# Side-chain requirements for a minibinder against coproporphyrinogen III oxidase

This site on coproporphyrinogen III oxidase from Enterococcus moraviensis is chemically mixed. Acidic side chains lie among aromatic and aliphatic ones, and much of the surface is loop, with backbone groups available for hydrogen bonding. A binder has to cover the nonpolar parts without leaving the polar groups it buries unpartnered.

Target sequence, possibly one domain of the protein: MNQLFPLEKNNEMKGIYLALEHEFALFKSEKEIVFNKESRKSMIRIDDYFIIYTMDTLMWIPSYWENLEQKKMGINYYGTTLFNEEGTKKLLQLIVSWQQVFNNSPEKFDLSTEFIAEDGVFYKEKVEKKVLLSKLNNLENLCREALEQEMLLVHFGV

Starting binder, 78 residues: MSPKEELYERFKSKAKRVNPDISEERLRELFEVAVKYADDPDFDKRIYQELAGFPPPLRRALFKLLLGVRSRYRSELR

Co-folded model of the target and the binder:
Amino acid sequence: MNQLFPLEKNNEMKGIYLALEHEFALFKSEKEIVFNKESRKSMIRIDDYFIIYTMDTLMWIPSYWENLEQKKMGINYYGTTLFNEEGTKKLLQLIVSWQQVFNNSPEKFDLSTEFIAEDGVFYKEKVEKKVLLSKLNNLENLCREALEQEMLLVHFGV
Amino acid sequence: MSPKEELYERFKSKAKRVNPDISEERLRELFEVAVKYADDPDFDKRIYQELAGFPPPLRRALFKLLLGVRSRYRSELR
Repeated sequence: MNQLFPLEKNNEMKGIYLALEHEFALFKSEKEIVFNKESRKSMIRIDDYFIIYTMDTLMWIPSYWENLEQKKMGINYYGTTLFNEEGTKKLLQLIVSWQQVFNNSPEKFDLSTEFIAEDGVFYKEKVEKKVLLSKLNNLENLCREALEQEMLLVHFGV
Repeated sequence: MSPKEELYERFKSKAKRVNPDISEERLRELFEVAVKYADDPDFDKRIYQELAGFPPPLRRALFKLLLGVRSRYRSELR
């Protein structure tokens, strides 16, 4: 079973595809967390490249994976991450810090995230400063809202 | 909607955001393969073979999404 498709450079694919995203939303309690609900209020999206680039720092944040009984650290990349008050406060501080880092960037820049040895290329994400900072500001505001409303901040991975 | 179908709809939504041209028929096939082999120790190899026909950037994105399908299927639906 090998359904090899010859890999040709497809400039259309390189220039016209969207990156993967992570989603963050607020819920009043664990029991109210709904997978795939389109009408989730306050949902925001964060590009995967940011999560990958900052992953080591995200692992400093206490969290719960899948439910409030599995206390862990950081982001459950392929699943669901829950942040209570303690975790949300620390995530907020971290996101604000990353905003300050990226305040120093050019308006447009490349961000190298990983080398893909199989394809022989470094994955470079073209980033627009205003777009990135706007998304981080949305996550900051979501963190603040979670704390003010005493809600769970929930991350849905890829 | 069943929990499995909710998982599929989430996968489809994310995949369509990466590339809207992937047919739903193909996405269903990929999803079902991931569920079928969720507990297979050779999951990565099996899924990578199913993705061989996609251009590399899309293949990598879909691979990650299918790892997500496996993770949620194993934790919630099995």

The binder faces the target mainly through its first and fourth helices. Each design adds mutations to the best binder so far, called the parent, and is compared with it. All structures and binding effects described here come from computation, not measurement.

## 1. Glu6Asp/Pro55Ser/Gly68Ser

Glu6Asp/Pro55Ser/Gly68Ser is predicted to strengthen binding and becomes the parent. In helix 4, Gly68 hardly reaches target Tyr78 and Val158, whereas serine rests against both and hydrogen-bonds to their backbones. Asp6 has no lasting contact, and loop residue 55 gives up its packing on target Met13. The small hydroxyl side chain at 68 is the likeliest source of the gain, although the binder also shifts and no mutation is tested alone.

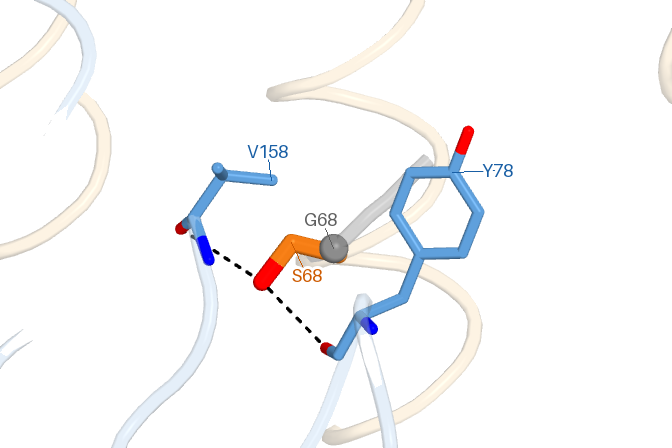
Gly68Ser beside target Tyr78 and Val158, with the old side chain gray, the new one orange and target residues blue. The close-ups each come from a single predicted structure, whose polar contacts are dashed; the text follows the consensus of the predictions, so the two can differ.

## 2. Lys14Asn/Leu65Val/Arg72Tyr/Ser75Arg

With Lys14Asn/Leu65Val/Arg72Tyr/Ser75Arg, computed binding goes down sharply, and the parent is kept. In helix 1, Asn14 bonds to the backbone of target Val158 but loses lysine's bond to the backbone of target Glu21. Val65 only grazes target Leu20, where leucine covered both Leu20 and Val158. Tyr72 and Arg75 find new contacts, so the two shortened side chains are the more plausible cause.

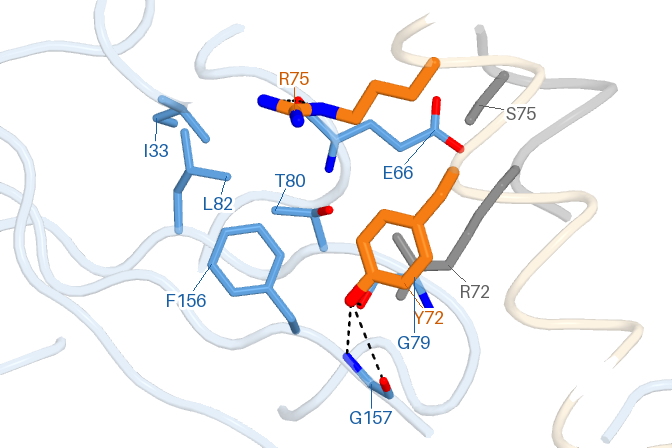
Arg72Tyr and Ser75Arg with target Glu66, Gly79, Thr80, Phe156 and Gly157.

## 3. Arg60Met/Lys64Tyr

Arg60Met/Lys64Tyr is a much poorer predicted binder and is discarded. Both helix 4 residues had formed salt bridges with target Glu114, and Lys64 also paired with target Asp48 and hydrogen-bonded to Tyr77. Met60 now lies against target Ile116, while Tyr64 packs on target Leu20 and Tyr78 and hydrogen-bonds to Glu114. These neutral contacts apparently cannot replace positive charge in an acidic patch.

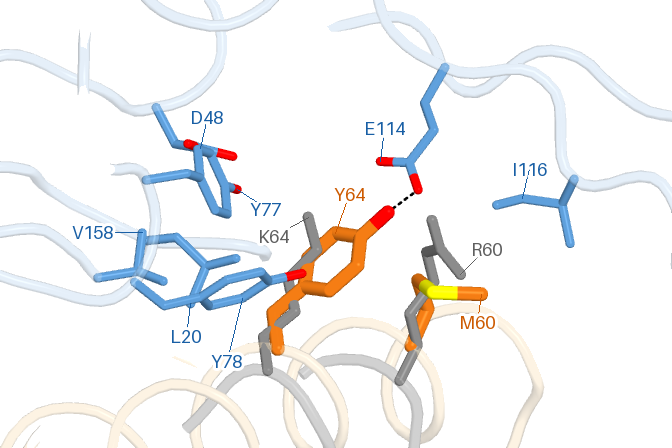
Lys64Tyr and Arg60Met with target Leu20, Asp48, Tyr77, Tyr78, Glu114 and Ile116.

## 4. Lys14His/Ala61Ile/Lys64Val

Computed binding falls steeply for Lys14His/Ala61Ile/Lys64Val, so the parent stands. The binder can no longer be placed reliably, which leaves only the old contacts to interpret. Valine cannot reproduce the salt bridges of Lys64, histidine lacks the reach of Lys14, and isoleucine adds bulk where Ala61 met target Ile16. Any of these could contribute.

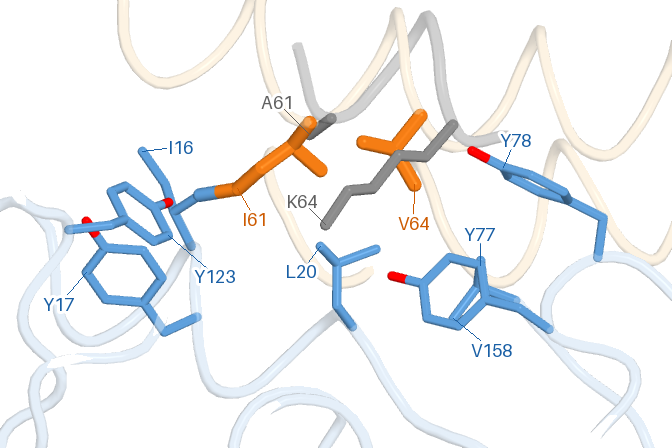
Lys64Val and Ala61Ile with target Ile16, Tyr17, Leu20, Tyr77 and Tyr78.

## 5. Leu65Tyr/Ser68Ile

Leu65Tyr/Ser68Ile is predicted to weaken binding greatly and is not kept. Again, no dependable model of the complex emerges. In the parent, these residues sit about a helical turn apart, and both touch target Val158. Enlarging them together may crowd this spot, and isoleucine has no hydroxyl for the target backbone groups that Ser68 engages.

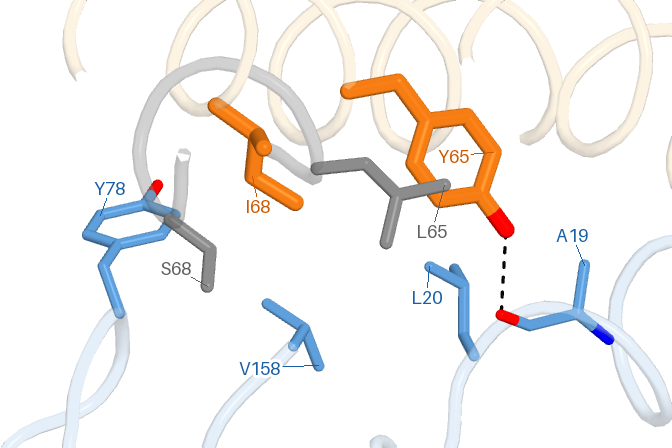
Leu65Tyr and Ser68Ile with target Ala19, Leu20, Tyr78 and Val158.

## 6. Lys14Ala/Ala61Met

Lys14Ala/Ala61Met gives a far poorer predicted binder, leaving the parent unchanged. Ala14 loses both the bond to the backbone of target Glu21 and the packing on target Val158. Residue 61 moves from target Ile16 to Leu20 as the binder shifts. Lysine offers a hydrocarbon stem and a terminal hydrogen-bond donor, and losing both probably matters, though Met61 may share the blame.

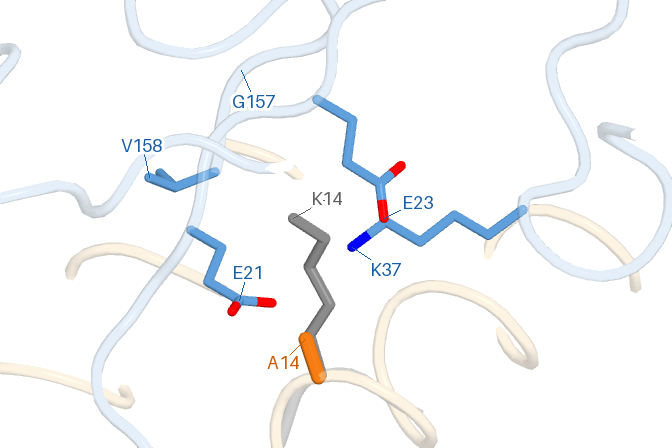
Lys14Ala with target Glu21, Glu23, Gly157 and Val158.

## 7. Ser55Thr/Arg60Asn

Ser55Thr/Arg60Asn leaves computed binding essentially unchanged and is not adopted. Ser55 only brushed target Lys9, and threonine makes no persistent contact. Asn60 replaces the salt bridge to target Glu114 with a neutral hydrogen bond. Charge at 60 therefore seems dispensable while Lys64 remains, which points toward Lys64Tyr as the costlier mutation in design 3.

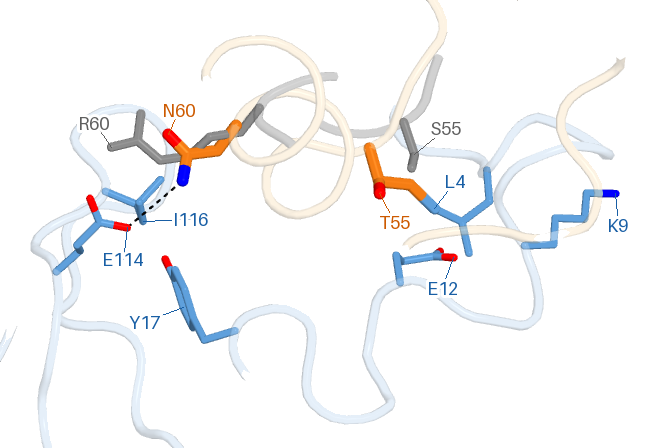
Arg60Asn and Ser55Thr with target Lys9, Glu12, Tyr17, Glu114 and Ile116.

## 8. Lys14Arg/Arg17Asn/Pro56Val/Lys64Asp

For Lys14Arg/Arg17Asn/Pro56Val/Lys64Asp, computed binding drops heavily, and the parent is retained. The binder's placement is too uncertain to assign contacts. Asp64 would bring a carboxylate toward target Asp48 and Glu114, and Asn17 cannot form arginine's salt bridge with target Glu21. Pro56 had no stable contact to lose. With so much changed, little can be concluded about arginine at 14.

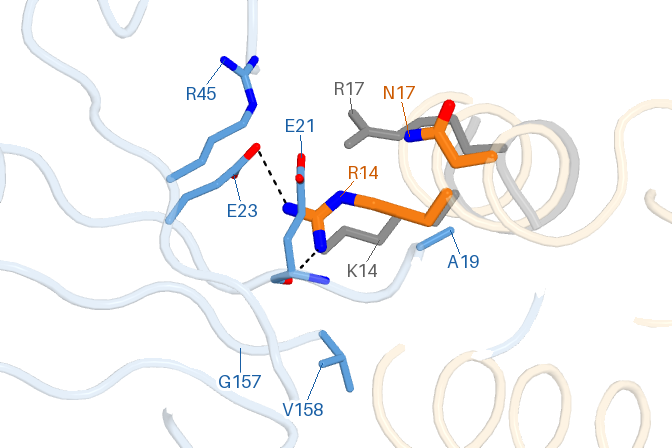
Lys14Arg and Arg17Asn with target Ala19, Glu21, Glu23, Arg45 and Val158.

## 9. Ser13Arg/Arg17Tyr/Leu67Ala/Arg72Gly

Ser13Arg/Arg17Tyr/Leu67Ala/Arg72Gly is a poorer predicted binder and is set aside. In helix 1, Arg13 approaches the like charge of target Arg40, and Tyr17 exchanges the salt bridge with target Glu21 for packing on Leu18. Ala67 still touches target Tyr78, but Gly72 loses the hydrogen bonds to target Gly79 and Thr80. Lost polar contacts and added repulsion could each explain the decline.

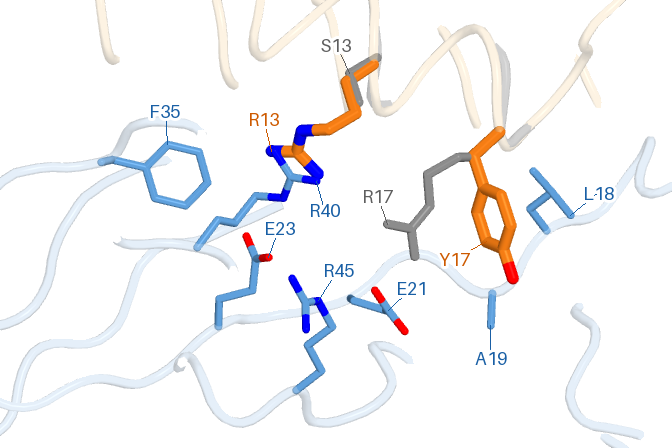
Arg17Tyr and Ser13Arg with target Leu18, Glu21, Arg40 and Arg45.

## 10. Lys14Met/Pro57Trp/Lys64Phe

Lys14Met/Pro57Trp/Lys64Phe is predicted to weaken binding severely, and the parent stays. No trustworthy binding geometry is found. Methionine and phenylalanine could preserve some packing, but neither can supply the polar interactions of the lysines. Tryptophan also puts a large ring where Pro57 lay against target Met13, so crowding may add to the loss.

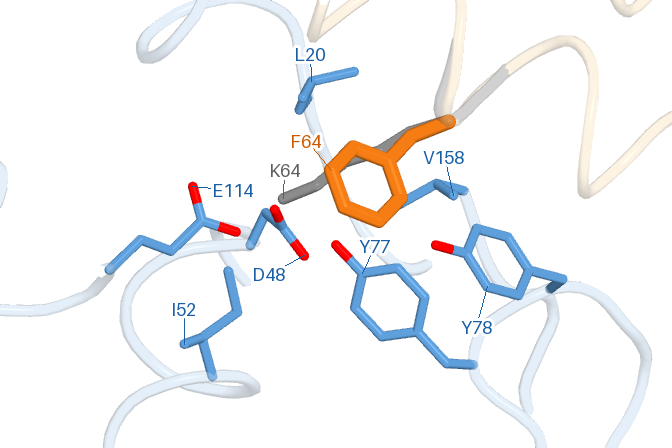
Lys64Phe, laid onto the parent's pose, with target Leu20, Asp48, Tyr77, Tyr78 and Glu114.

## 11. Arg72Tyr/Glu76Leu

Computed binding goes up with Arg72Tyr/Glu76Leu, which becomes the new parent. Late in helix 4, Tyr72 keeps arginine's hydrogen bonds to target Gly79 and Thr80, adds one to the backbone of Gly157, and packs against Phe156. Leu76 makes no lasting contact but removes a negative charge near target Glu66. Either the added contacts or the relieved repulsion may account for the gain. Tyr72 was also present in design 2, whose loss now seems more attributable to its other mutations.

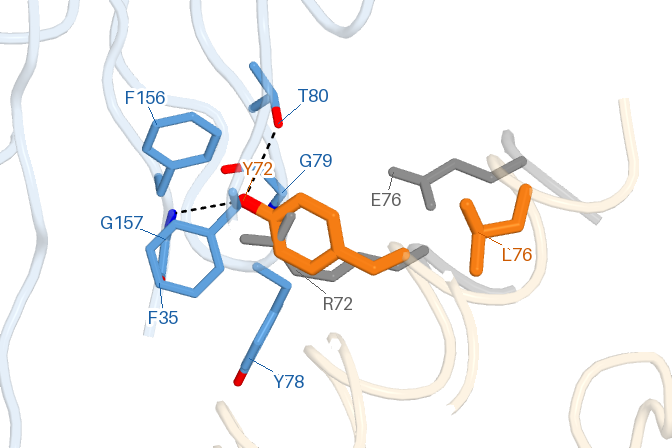
Arg72Tyr and Glu76Leu with target Phe35, Gly79, Thr80, Phe156 and Gly157.

## 12. Pro57Ser/Ser75Ile

Pro57Ser/Ser75Ile makes no appreciable difference to computed binding and is not carried forward. At the start of helix 4, residue 57 trades contact with target Tyr17 for Glu12 and Met13. Ile75 rests on target Glu66, which serine scarcely reached. Both positions appear tolerant of these substitutions, and extra contact does not necessarily improve the prediction.

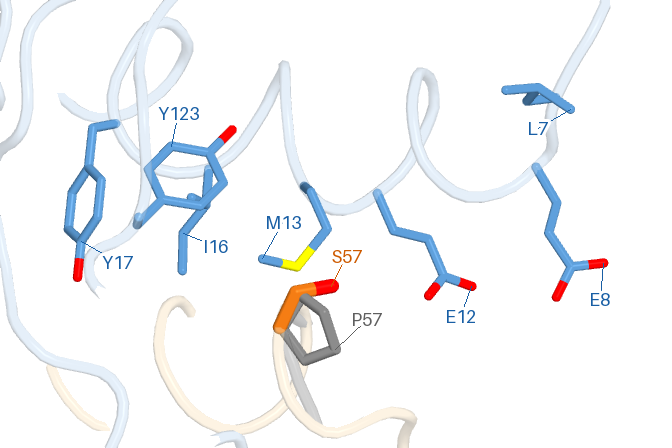
Pro57Ser with target Glu12, Met13, Ile16 and Tyr17.

## 13. Glu9Asp/Arg10Phe/Ser68Pro/Ser71Asp

Glu9Asp/Arg10Phe/Ser68Pro/Ser71Asp is a far poorer predicted binder, so the parent remains. In helix 1, Phe10 still packs on target Phe35 but lacks arginine's salt bridge to Glu23 and bond to the backbone of Gly157. Asp9 loses only a marginal contact. Pro68 forfeits the hydrogen bond to target Tyr78, and Asp71 no longer touches that residue. Proline within helix 4 may also distort the backbone, making it a strong suspect, though not a proven one.

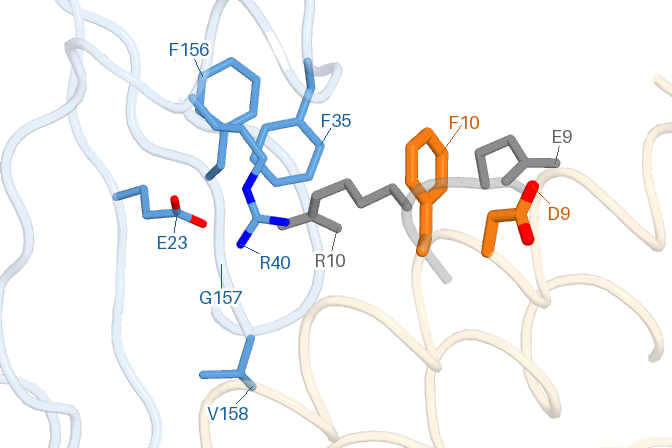
Arg10Phe and Glu9Asp with target Glu23, Phe35, Arg40 and Gly157.

## 14. Ser55Pro/Ser68Gly

Ser55Pro/Ser68Gly, which restores two starting residues, is predicted to weaken binding and is dropped. Residue 55 has almost no target contact in either form. Gly68, however, loses the hydrogen bond to the backbone of target Tyr78 and most of the packing on Val158, although binder Ser71 picks up a bond to that backbone. Together with design 1, this supports serine at 68 without fully separating it from position 55.

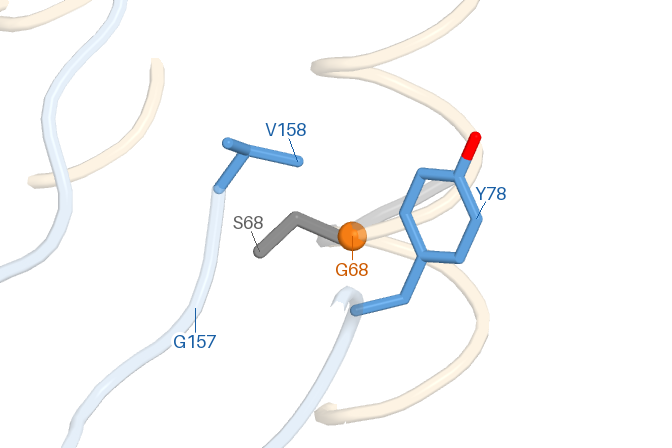
Ser68Gly with target Tyr78, Gly157 and Val158.

## 15. Arg10Phe/Asp21Gly/Ala61Lys/Leu67Lys

Arg10Phe/Asp21Gly/Ala61Lys/Leu67Lys is a better predicted binder and takes over as parent. Phe10 again gives up arginine's polar bonds, but now packs against target Glu23, Phe35, Asn36 and Phe156. As the binder shifts, its Asp6 gains hydrogen bonds to target Phe35 and Asn36. Lys61 extends from target Leu20 to Tyr17, Lys67 keeps the contact with target Tyr78, and Gly21 lightly touches the target loop from Asn11 to Met13. Broader packing is a reasonable explanation, but credit belongs to the set. Phe10 is evidently compatible with a gain, so it is unlikely to explain design 13 alone.

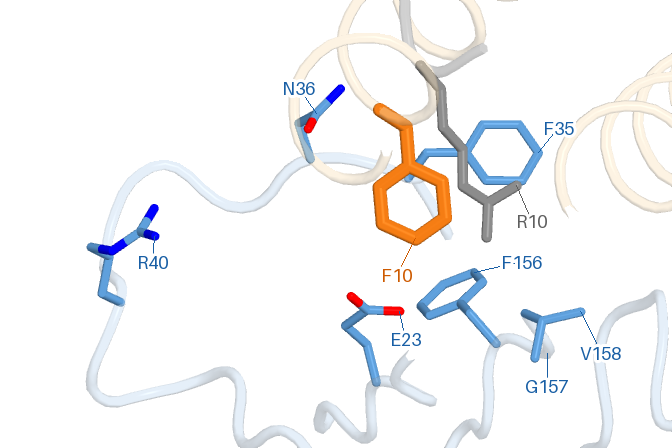
Arg10Phe with target Glu23, Phe35, Asn36 and Phe156.

## 16. Arg17Lys/Leu58Val

Arg17Lys/Leu58Val sends computed binding down sharply and is not retained. Lys17 keeps the salt bridge to target Glu21 but loses the one to Glu23, along with the packing on target Arg45, whose like charge remains close. Val58 loses leucine's contacts with target Glu12 and Tyr17, and binder Asp6 loses hydrogen bonds. Both mutations look conservative, yet arginine's broad guanidinium group and leucine's length may be needed to span these partners.

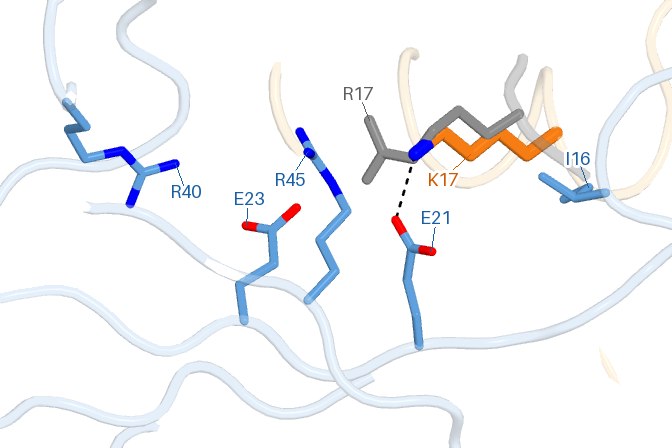
Arg17Lys with target Glu21, Glu23, Arg40 and Arg45.

## 17. Phe10Leu/Leu58Thr

With Phe10Leu/Leu58Thr, computed binding goes down, and the parent is kept. Leu10 touches target Phe35 and Arg40 but no longer covers Glu23, Asn36 or Phe156. Thr58 exchanges packing on target Glu12 and Tyr17 for a hydrogen bond to Glu8, and binder Asp6 again loses contacts. The smaller side chains probably cover the surface less well, though their effects cannot be separated.

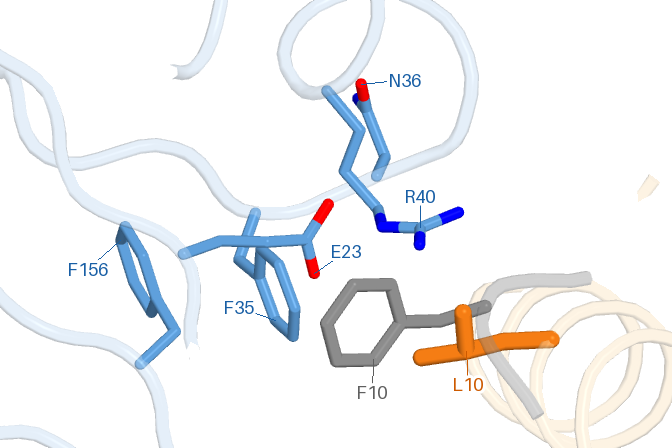
Phe10Leu with target Glu23, Phe35, Asn36, Arg40 and Phe156.

## What the predictions favor at this site

Design 15 is the best overall, combining its own mutations with those of designs 1 and 11. It is a far better predicted binder than the starting sequence, and its interface is modelled with confidence.

Final sequence: MSPKEDLYEFFKSKAKRVNPGISEERLRELFEVAVKYADDPDFDKRIYQELAGFSPPLRRKLFKLLKSVRSYYRSLLR

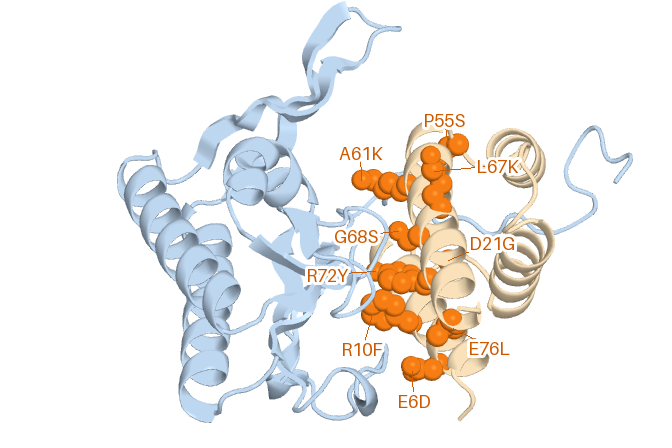
The final complex, with the target pale blue, the binder pale orange and side chains that differ from the start as orange spheres.

The predictions favor long, positively charged side chains facing the target's two acidic patches. Binder Lys64 pairs with target Asp48 and Glu114, while Lys14 and Arg17 engage target Glu21 and Glu23. Every design replacing one of these three is a poorer predicted binder, although each carries other mutations too.

Around these charges, the models favor aromatic residues at binder positions 10 and 72, both against target Phe35 and Phe156. They also favor leucine at 58 and 65, against target Tyr17 and Leu20 respectively, and a small hydrogen-bond donor at 68 for the backbone of target Tyr78. Binder positions 57, 60 and 75 appear more permissive.

The changes to avoid, on this computed evidence, are neutralizing or reversing the key positive charges, shortening the leucines, placing bulk or proline at 68, and perhaps setting like charges beside target Arg40 or Glu66.